# Fitting a helical minibinder to a STAS/SEC14 domain

This site sets greasy side chains right beside charged ones. On the target, a STAS/SEC14 domain-containing protein from Cytophagales, a helix exposes isoleucine, phenylalanine and valine among glutamate and arginine, while nearby loops offer more charge and open backbone. A binder has to cover the nonpolar surface while leaving the polar groups with partners or water.

Target sequence: MQKIFENEFVHTYFDVNTKMAKNIWKEQSQELTEAQFKDILIQLQSAIFSHPATTLLLDVRLFKFVIEPEVQEWVSAYVMVNYTKNGITKIASILPSSIFERVSLQQTIDENITERALQRAHFDDEDQAKAWLLA

Starting design, an 80-residue minibinder: PPKRPLTEEDEREIIRELRPKYLEEMDELIERKVRQFRRENPDASEEEVREYARELRERYLKMLEIGVKMKLEELRRERQ

Modelled complex:
């Protein structure tokens, strides 16, 4: 996999063979503000959209940012719409064990009801997530 | 390994164990969020900070109950 974006909080990779993009979030996400979180999502999307990605694996196992309702709505209305417009058809998440982050991520998935062309699923295991994306 | 299905009594005991742990996580989370709020709002009054913390607590208590339900569902699945 080729690393296509990185910062203190997240690394993004692209696999030319599978057309899969992968975001790996880091524990430093604990220090994020909402403004930083939004800016990072815009930046990593720009990187992903410069490649012919069709699926996205979100590794959020170490993600320590609790997404508040206003940001959950923004993710649904902007971020997920942009993925669909740019050819992403499936997104799989590997959820954290930490309960408040896990709940907020699930709420974010539930909030994204406006996207009909996008399939989303969550898993506790990376191999299961990859298998689902490639199916 | 195979396990017997959870009873209602088992679930009540699991909740009794989980809730104090999740409350502690919630308090730490609120403390962190308040620190972030002060950094982004250096002119906020103490009353504004207290109101922000109260709103977070109210919302996070609801999230705590959701998290308990999610954990119970995971445990039920493991016993299939």
């Amino acid at each position: 996999m080729q690393k296509i974006f990185e910062n203190e909080f997240v690394h993004t990779y692209f696999d030319v063979n599978t057309k899969m993009a992968k975001n790996i979030w880091k524990e430093q996400s604990q220090e994020l503000t909402e403004a930083q979180f939004k800016d990072i999502l815009i930046q990593l999307q720009s990187a992903i959209f410069s490649h012919p990605a069709t699926t996205l694996l979100l590794d959020v196992r170490l993600f320590k940012f609790v997404i508040e309702p206003e940001v959950q709505e923004w993710v649904s209305a902007y971020v997920m719409v942009n993925y669909t417009k740019n050819g992403i058809t499936k997104i799989a998440s590997i959820l954290p064990s930490s309960i408040f982050e896990r709940v907020s991520l699930q709420q974010t998935i539930d909030e994204n009801i406006t996207e009909r062309a996008l399939q989303r699923a969550h898993f506790d295991d990376e191999d299961q997530a990859k298998a689902w994306l490639l199916a | 390994p195979p396990k017997r299905p959870l009873t209602e009594e088992d679930e009540r005991e699991i909740i009794r164990e989980l809730r104090p742990k999740y409350l502690e996580e919630m308090d730490e989370l609120i403390e962190r969020k308040v620190r972030q709020f002060r950094r982004e709002n250096p002119d906020a009054s103490e009353e504004e900070v207290r109101e922000y913390a109260r709103e977070l607590r109210e919302r996070y208590l609801k999230m705590l109950e959701i998290g308990v339900k999610m954990k119970l569902e995971e445990l039920r699945r493991e016993r299939q």

All structures here are models, and every effect on binding is computed from them rather than measured. Each step makes replacements in the binder and is compared with the working design, the best one so far.

## Step 1: R32S + M63L

R32, on binder helix 1, rests against target Q30 and forms a salt bridge with target E101. M63, on helix 2, packs on target F100, V103 and S104. The pair of replacements is expected to hurt.

S32 gives up the bridge, L63 keeps only target F100, and binder K33 loses its polar contacts. Shorter reach at either position could be responsible.

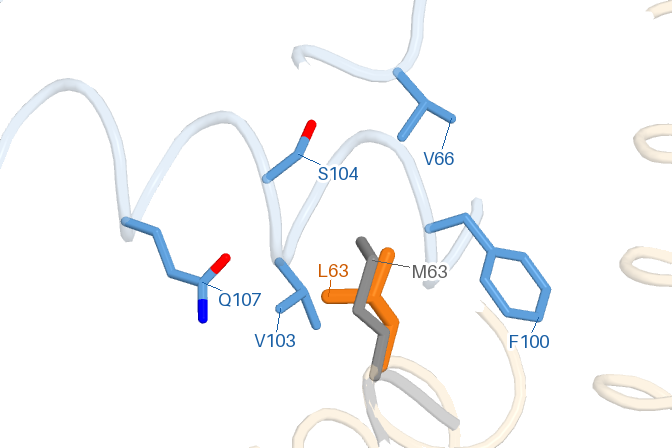
M63L near target V66, F100, V103 and S104, with the old side chain gray, the new one orange and target residues blue. Throughout, dashed lines are the polar contacts of just the one model drawn; the discussion ignores those that don't recur across predictions.

## Step 2: R59Y + G67V

On helix 2, R59 pairs with target E68 and lies against P69, while G67 grazes target I99 and V103. Predicted affinity falls.

Y59 keeps target P69 but not the salt bridge. V67 packs on target I99, F100 and V103, yet binder I66 and M70 lose contacts. Either the missing charge or crowding by valine may outweigh the added packing.

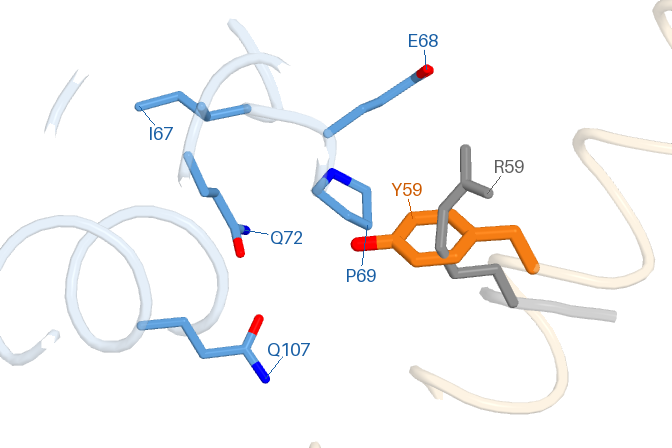
R59Y with target E68, P69 and Q72.

## Step 3: E25F + Y60K

E25, on helix 1, leans on target F100. Y60, on helix 2, covers target V66, E68 and F100 and hydrogen-bonds to E68. The result is a large predicted loss.

The variant has no reliable modelled placement, so its contacts cannot be read and neither replacement can be singled out.

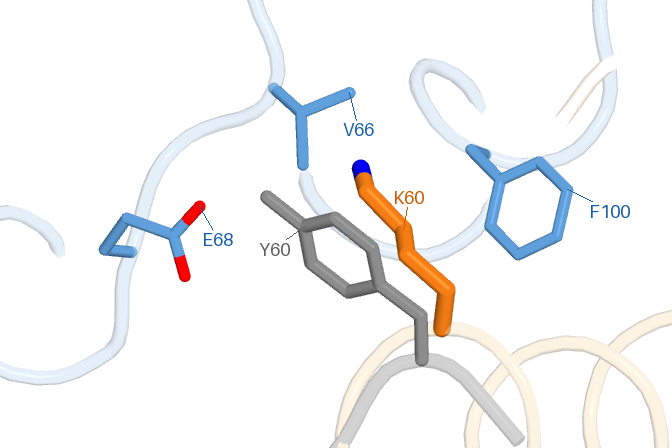
Y60K overlaid on the working design's pose, with target V66, E68 and F100.

## Step 4: M26N

M26, on helix 1, sits against target F100. Asparagine here is predicted to diminish binding sharply.

N26 still touches the ring, but binder K33 loses its hold on target V66 and E68, and binder R59 leaves target P69. A short, polar amide is probably a poor substitute for methionine beside an aromatic ring.

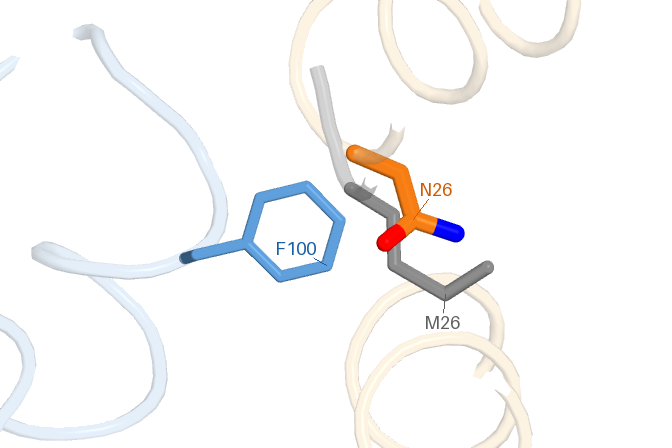
M26N beside target F100.

## Step 5: L29Y

L29, on helix 1, spans target V66 and F100. The replacement is expected to reduce affinity.

Y29 packs on target V66 and hydrogen-bonds to its backbone, but leaves F100. Binder K33 loses its own bond to that backbone and its salt bridge. The larger ring seems to displace existing contacts in making its own.

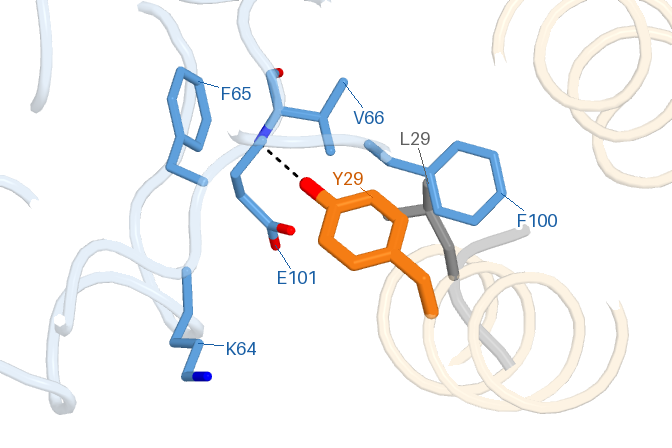
L29Y among target F65, V66, F100 and E101.

## Step 6: M70I

M70, on helix 2, packs against target R102 and V103. Predicted affinity rises, and this variant becomes the working design.

I70 only brushes target R102, V103 and Q106, so the contacts do not explain the gain. A compact, less flexible side chain may simply sit more easily at this edge.

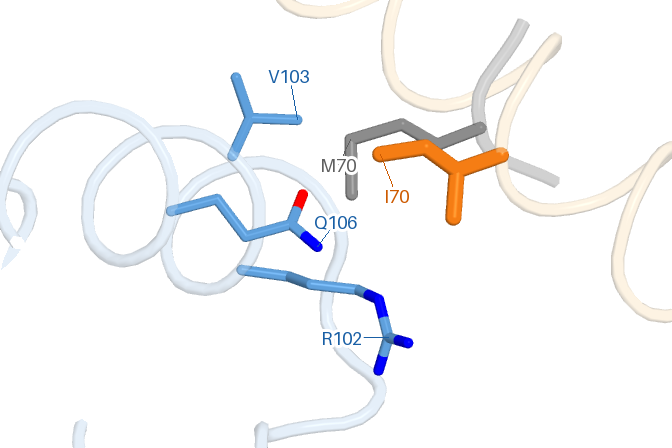
M70I with target R102, V103 and Q106.

## Step 7: K33I

K33, on helix 1, hydrogen-bonds to the backbone of target V66 and forms a salt bridge with target E68. Isoleucine is expected to hurt badly.

No dependable arrangement of the complex emerges. Isoleucine's side chain can supply neither interaction, which suggests that the lysine helps position the binder on this loop.

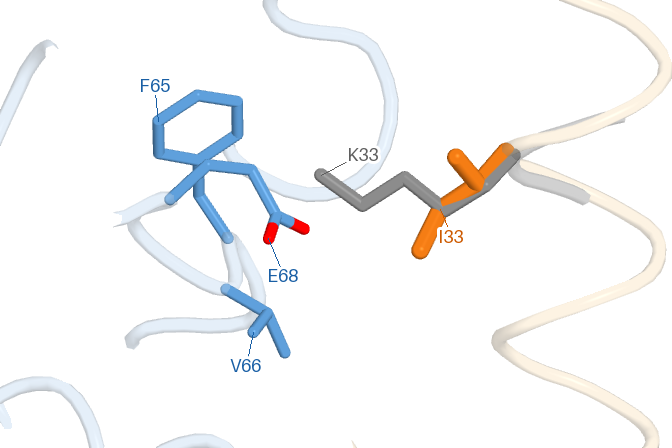
K33I overlaid on the working design's pose, with target F65, V66 and E68.

## Step 8: I66A

Binder I66, on helix 2, rests on target V103. Trimming it to alanine gives a predicted loss.

A66 hardly reaches the valine. A methyl group likely leaves too much of that nonpolar surface uncovered.

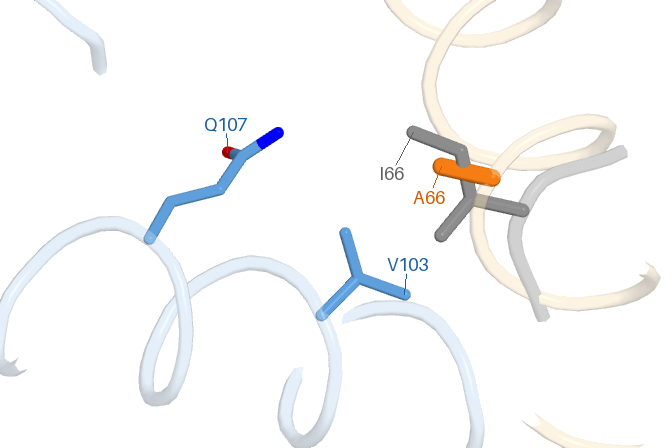
I66A near target V103 and Q107.

## Step 9: E40L + L56K

E40, on helix 1, only skims target T33, and L56, on helix 2, skims target E68. Predicted affinity is essentially unchanged, and neither replacement is kept.

L40 remains marginal. K56 forms a salt bridge with target E68, while binder K33 loses its contacts with E68 and the V66 backbone. Although other polar contacts appear, the new lysine may largely be trading places with the old one.

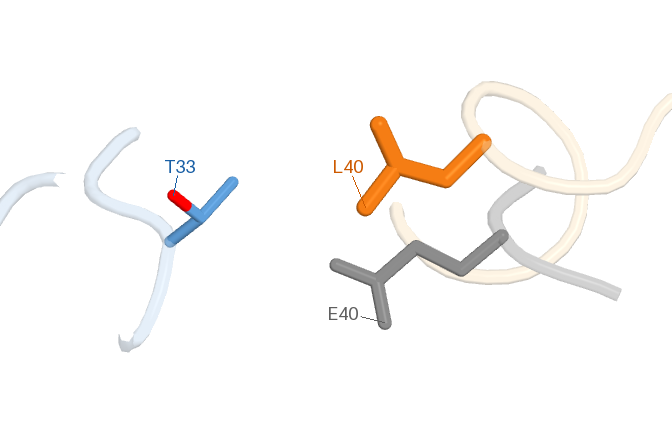
E40L beside target T33.

## Step 10: I15A + L56A

I15, on helix 1, has no lasting contact with the target, and L56 just reaches target E68. Together the replacements are predicted to boost binding, and both join M70I in the working design.

Neither alanine touches the target consistently. Binder E25 gains a hydrogen bond to the backbone of target I99, while binder Y60 leaves target V66. Alanine favors helices and might let the binder settle differently, but the cause is unclear and neither replacement can take sole credit.

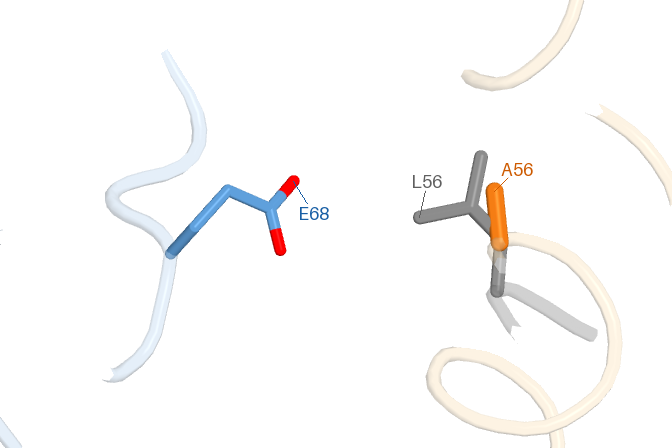
L56A near target E68.

## Step 11: S45T + E74D

S45 lies in a binder loop with no persistent target contact. E74, on helix 2, forms a salt bridge with target R102. The pair makes little predicted difference and is set aside.

T45 stays clear of the target. D74 preserves the bridge but lies near the like charge of target D124. Binder Q36 gains backbone hydrogen bonds as binder E25 loses one, so small effects may cancel.

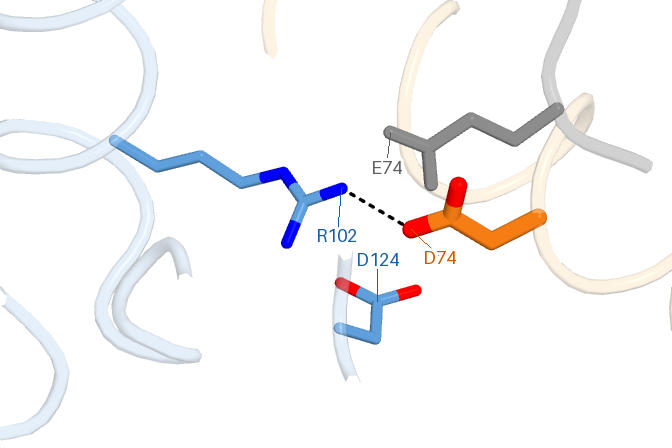
E74D with target R102 and D124.

## Step 12: Y22K + L64Y

Y22, on helix 1, packs on target I99, and L64, on helix 2, packs on target F100. Predicted affinity falls steeply.

Both new residues keep those partners, but binder E25 comes away from target I99 and F100, and binder R32 loses its bridge to target E101. A charge beside isoleucine, extra bulk beside phenylalanine, or both may disturb the fit.

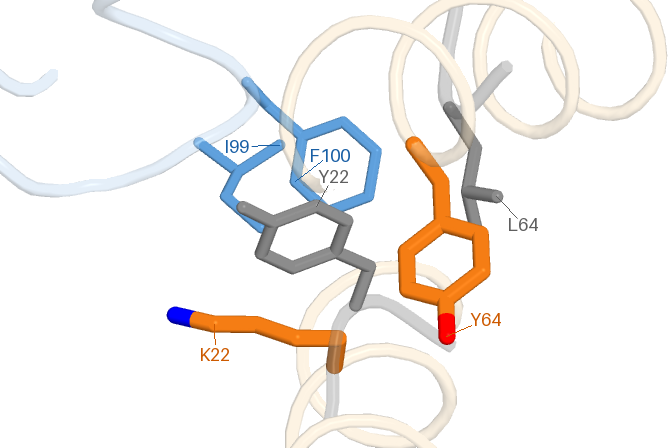
Y22K and L64Y with target I99 and F100.

## Step 13: Y22L + K33E

Y22 covers target I99, while K33 holds target V66, by packing and a backbone hydrogen bond, and pairs with E68. This combination is expected to reduce affinity greatly.

The binder's position becomes too uncertain to assign contacts. Glutamate would face the like charge of target E68, a plausible cause given step 7, though Y22L may contribute.

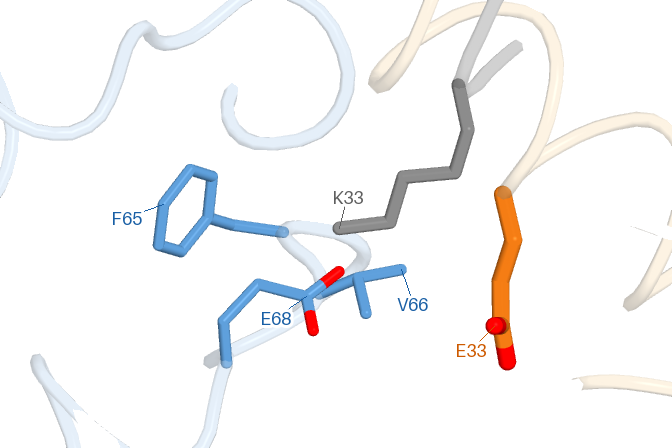
K33E with target F65, V66 and E68.

## Step 14: Y60R + E74W

Y60 hydrogen-bonds to target E68 and packs on E68 and F100, and E74 pairs with target R102. A large predicted loss follows.

R60 bridges to target E68 and still touches F100. W74 abandons target R102 to pack on and hydrogen-bond with D124. These contacts apparently fail to make up for the tyrosine ring, the original salt bridge, or both.

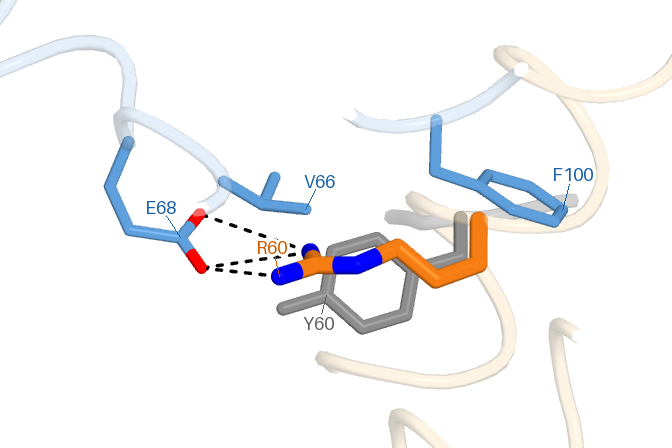
Y60R with target V66, E68 and F100.

## Step 15: Y60W

Y60, which lies against target E68 and F100 and hydrogen-bonds to E68, is now replaced alone. Tryptophan is predicted to diminish binding severely.

W60 retains the packing but not the hydrogen bond, and binder R59 slips off target P69. Taken with the lysine and arginine variants, this suggests that the position needs tyrosine's particular combination of ring size and hydroxyl placement.

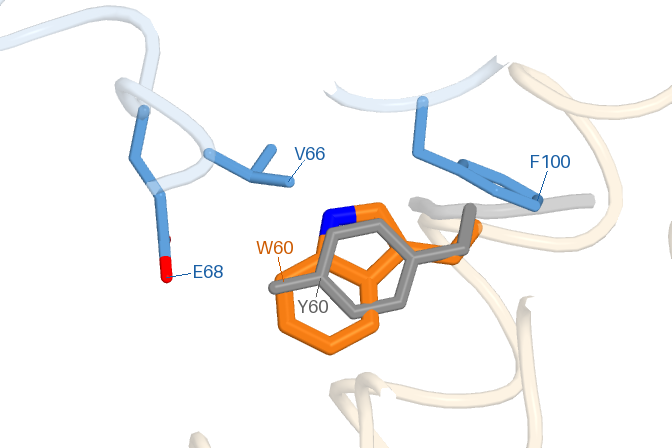
Y60W with target V66, E68 and F100.

## Step 16: E25L + M63A

E25 hydrogen-bonds to target S98 and the I99 backbone and packs on F100. M63 reaches across target V66, F100 and V103. Predicted affinity drops a long way.

Each new residue touches only target F100. Leucine cannot make glutamate's hydrogen bonds and alanine lacks methionine's reach, so either or both could account for the loss.

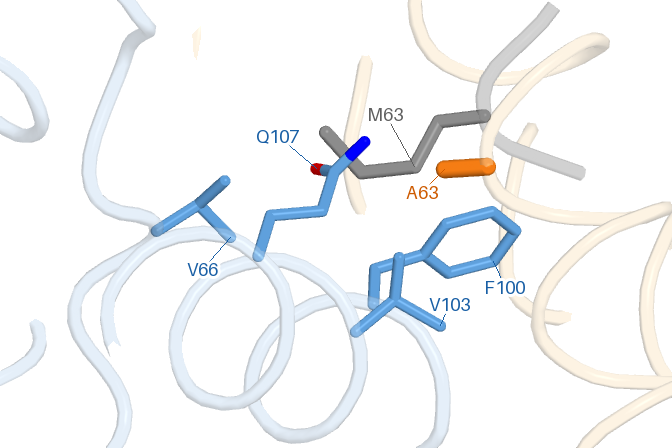
M63A near target V66, F100 and V103.

## Step 17: S45T

The binder's loop residue S45, which has no regular target partner, is changed by itself. No appreciable effect on binding is predicted, and the working design stands.

T45 likewise makes no lasting contact. This suggests that E74D was also roughly neutral in step 11.

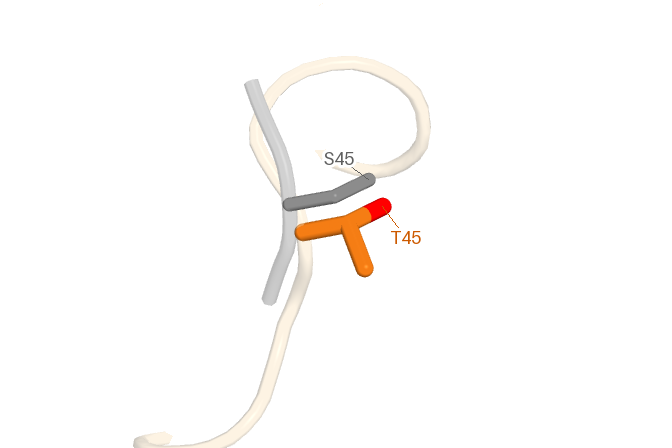
S45T, with no target residue close enough to be drawn.

## Step 18: R59H + G67R

R59 pairs with target E68 and rests on P69, while G67 lightly touches target I99 and V103. The replacements are expected to hurt substantially.

H59 trades the salt bridge for a hydrogen bond and packing with target E68. R67 packs on target I99 and V103 but brings positive charge near R102, and binder K33 loses its polar contacts. As in step 2, a lost bridge and added bulk arrive together and cannot be separated.

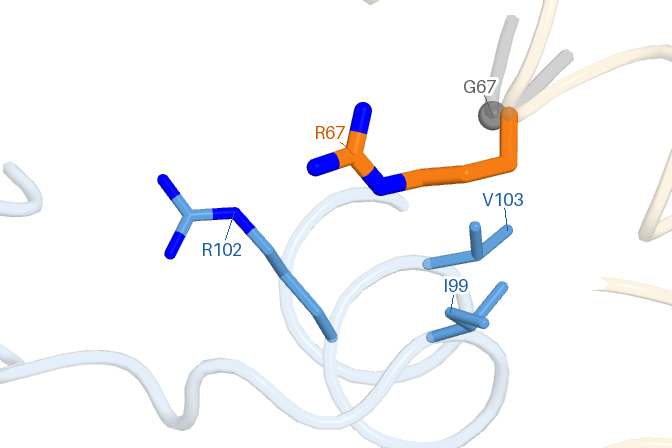
G67R with target I99, R102 and V103.

## The final design

The best design overall comes from step 10 and carries I15A + L56A + M70I. Its predicted binding is far better than that of the start, and its interface is modelled with confidence.

Final sequence: PPKRPLTEEDEREIARELRPKYLEEMDELIERKVRQFRRENPDASEEEVREYAREARERYLKMLEIGVKIKLEELRRERQ

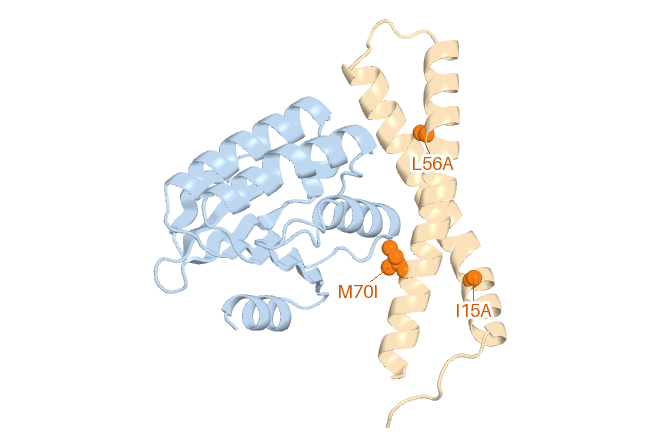
The final complex, with the target pale blue, the binder pale orange and side chains that differ from the start as orange spheres.

## What this target wants

The predictions favor close nonpolar cover of target V66, I99, F100 and V103. Binder M26, L29, M63 and L64 surround F100, with Y22 on I99 and I66 on V103. Single replacements argue against a polar amide at 26, a large ring at 29 and alanine at 66.

Around that patch, they favor well-placed polar groups, above all binder K33 for the target's V66 backbone and E68, and binder Y60 for both ring packing and a hydrogen bond to E68. In the final model, binder R59 also pairs with target E68, R32 with target E101, R39 with target E31 and an acid at 74 with target R102, while binder E25 bonds to target S98 and the I99 backbone. Support for these is less direct, since none is replaced alone.

The predicted gains come from compact side chains at or beyond the rim: isoleucine at binder position 70, and alanines at 15 and 56 together. The predictions discourage removing the charge at 33, replacing Y60 and, more tentatively, enlarging G67 or shortening M63.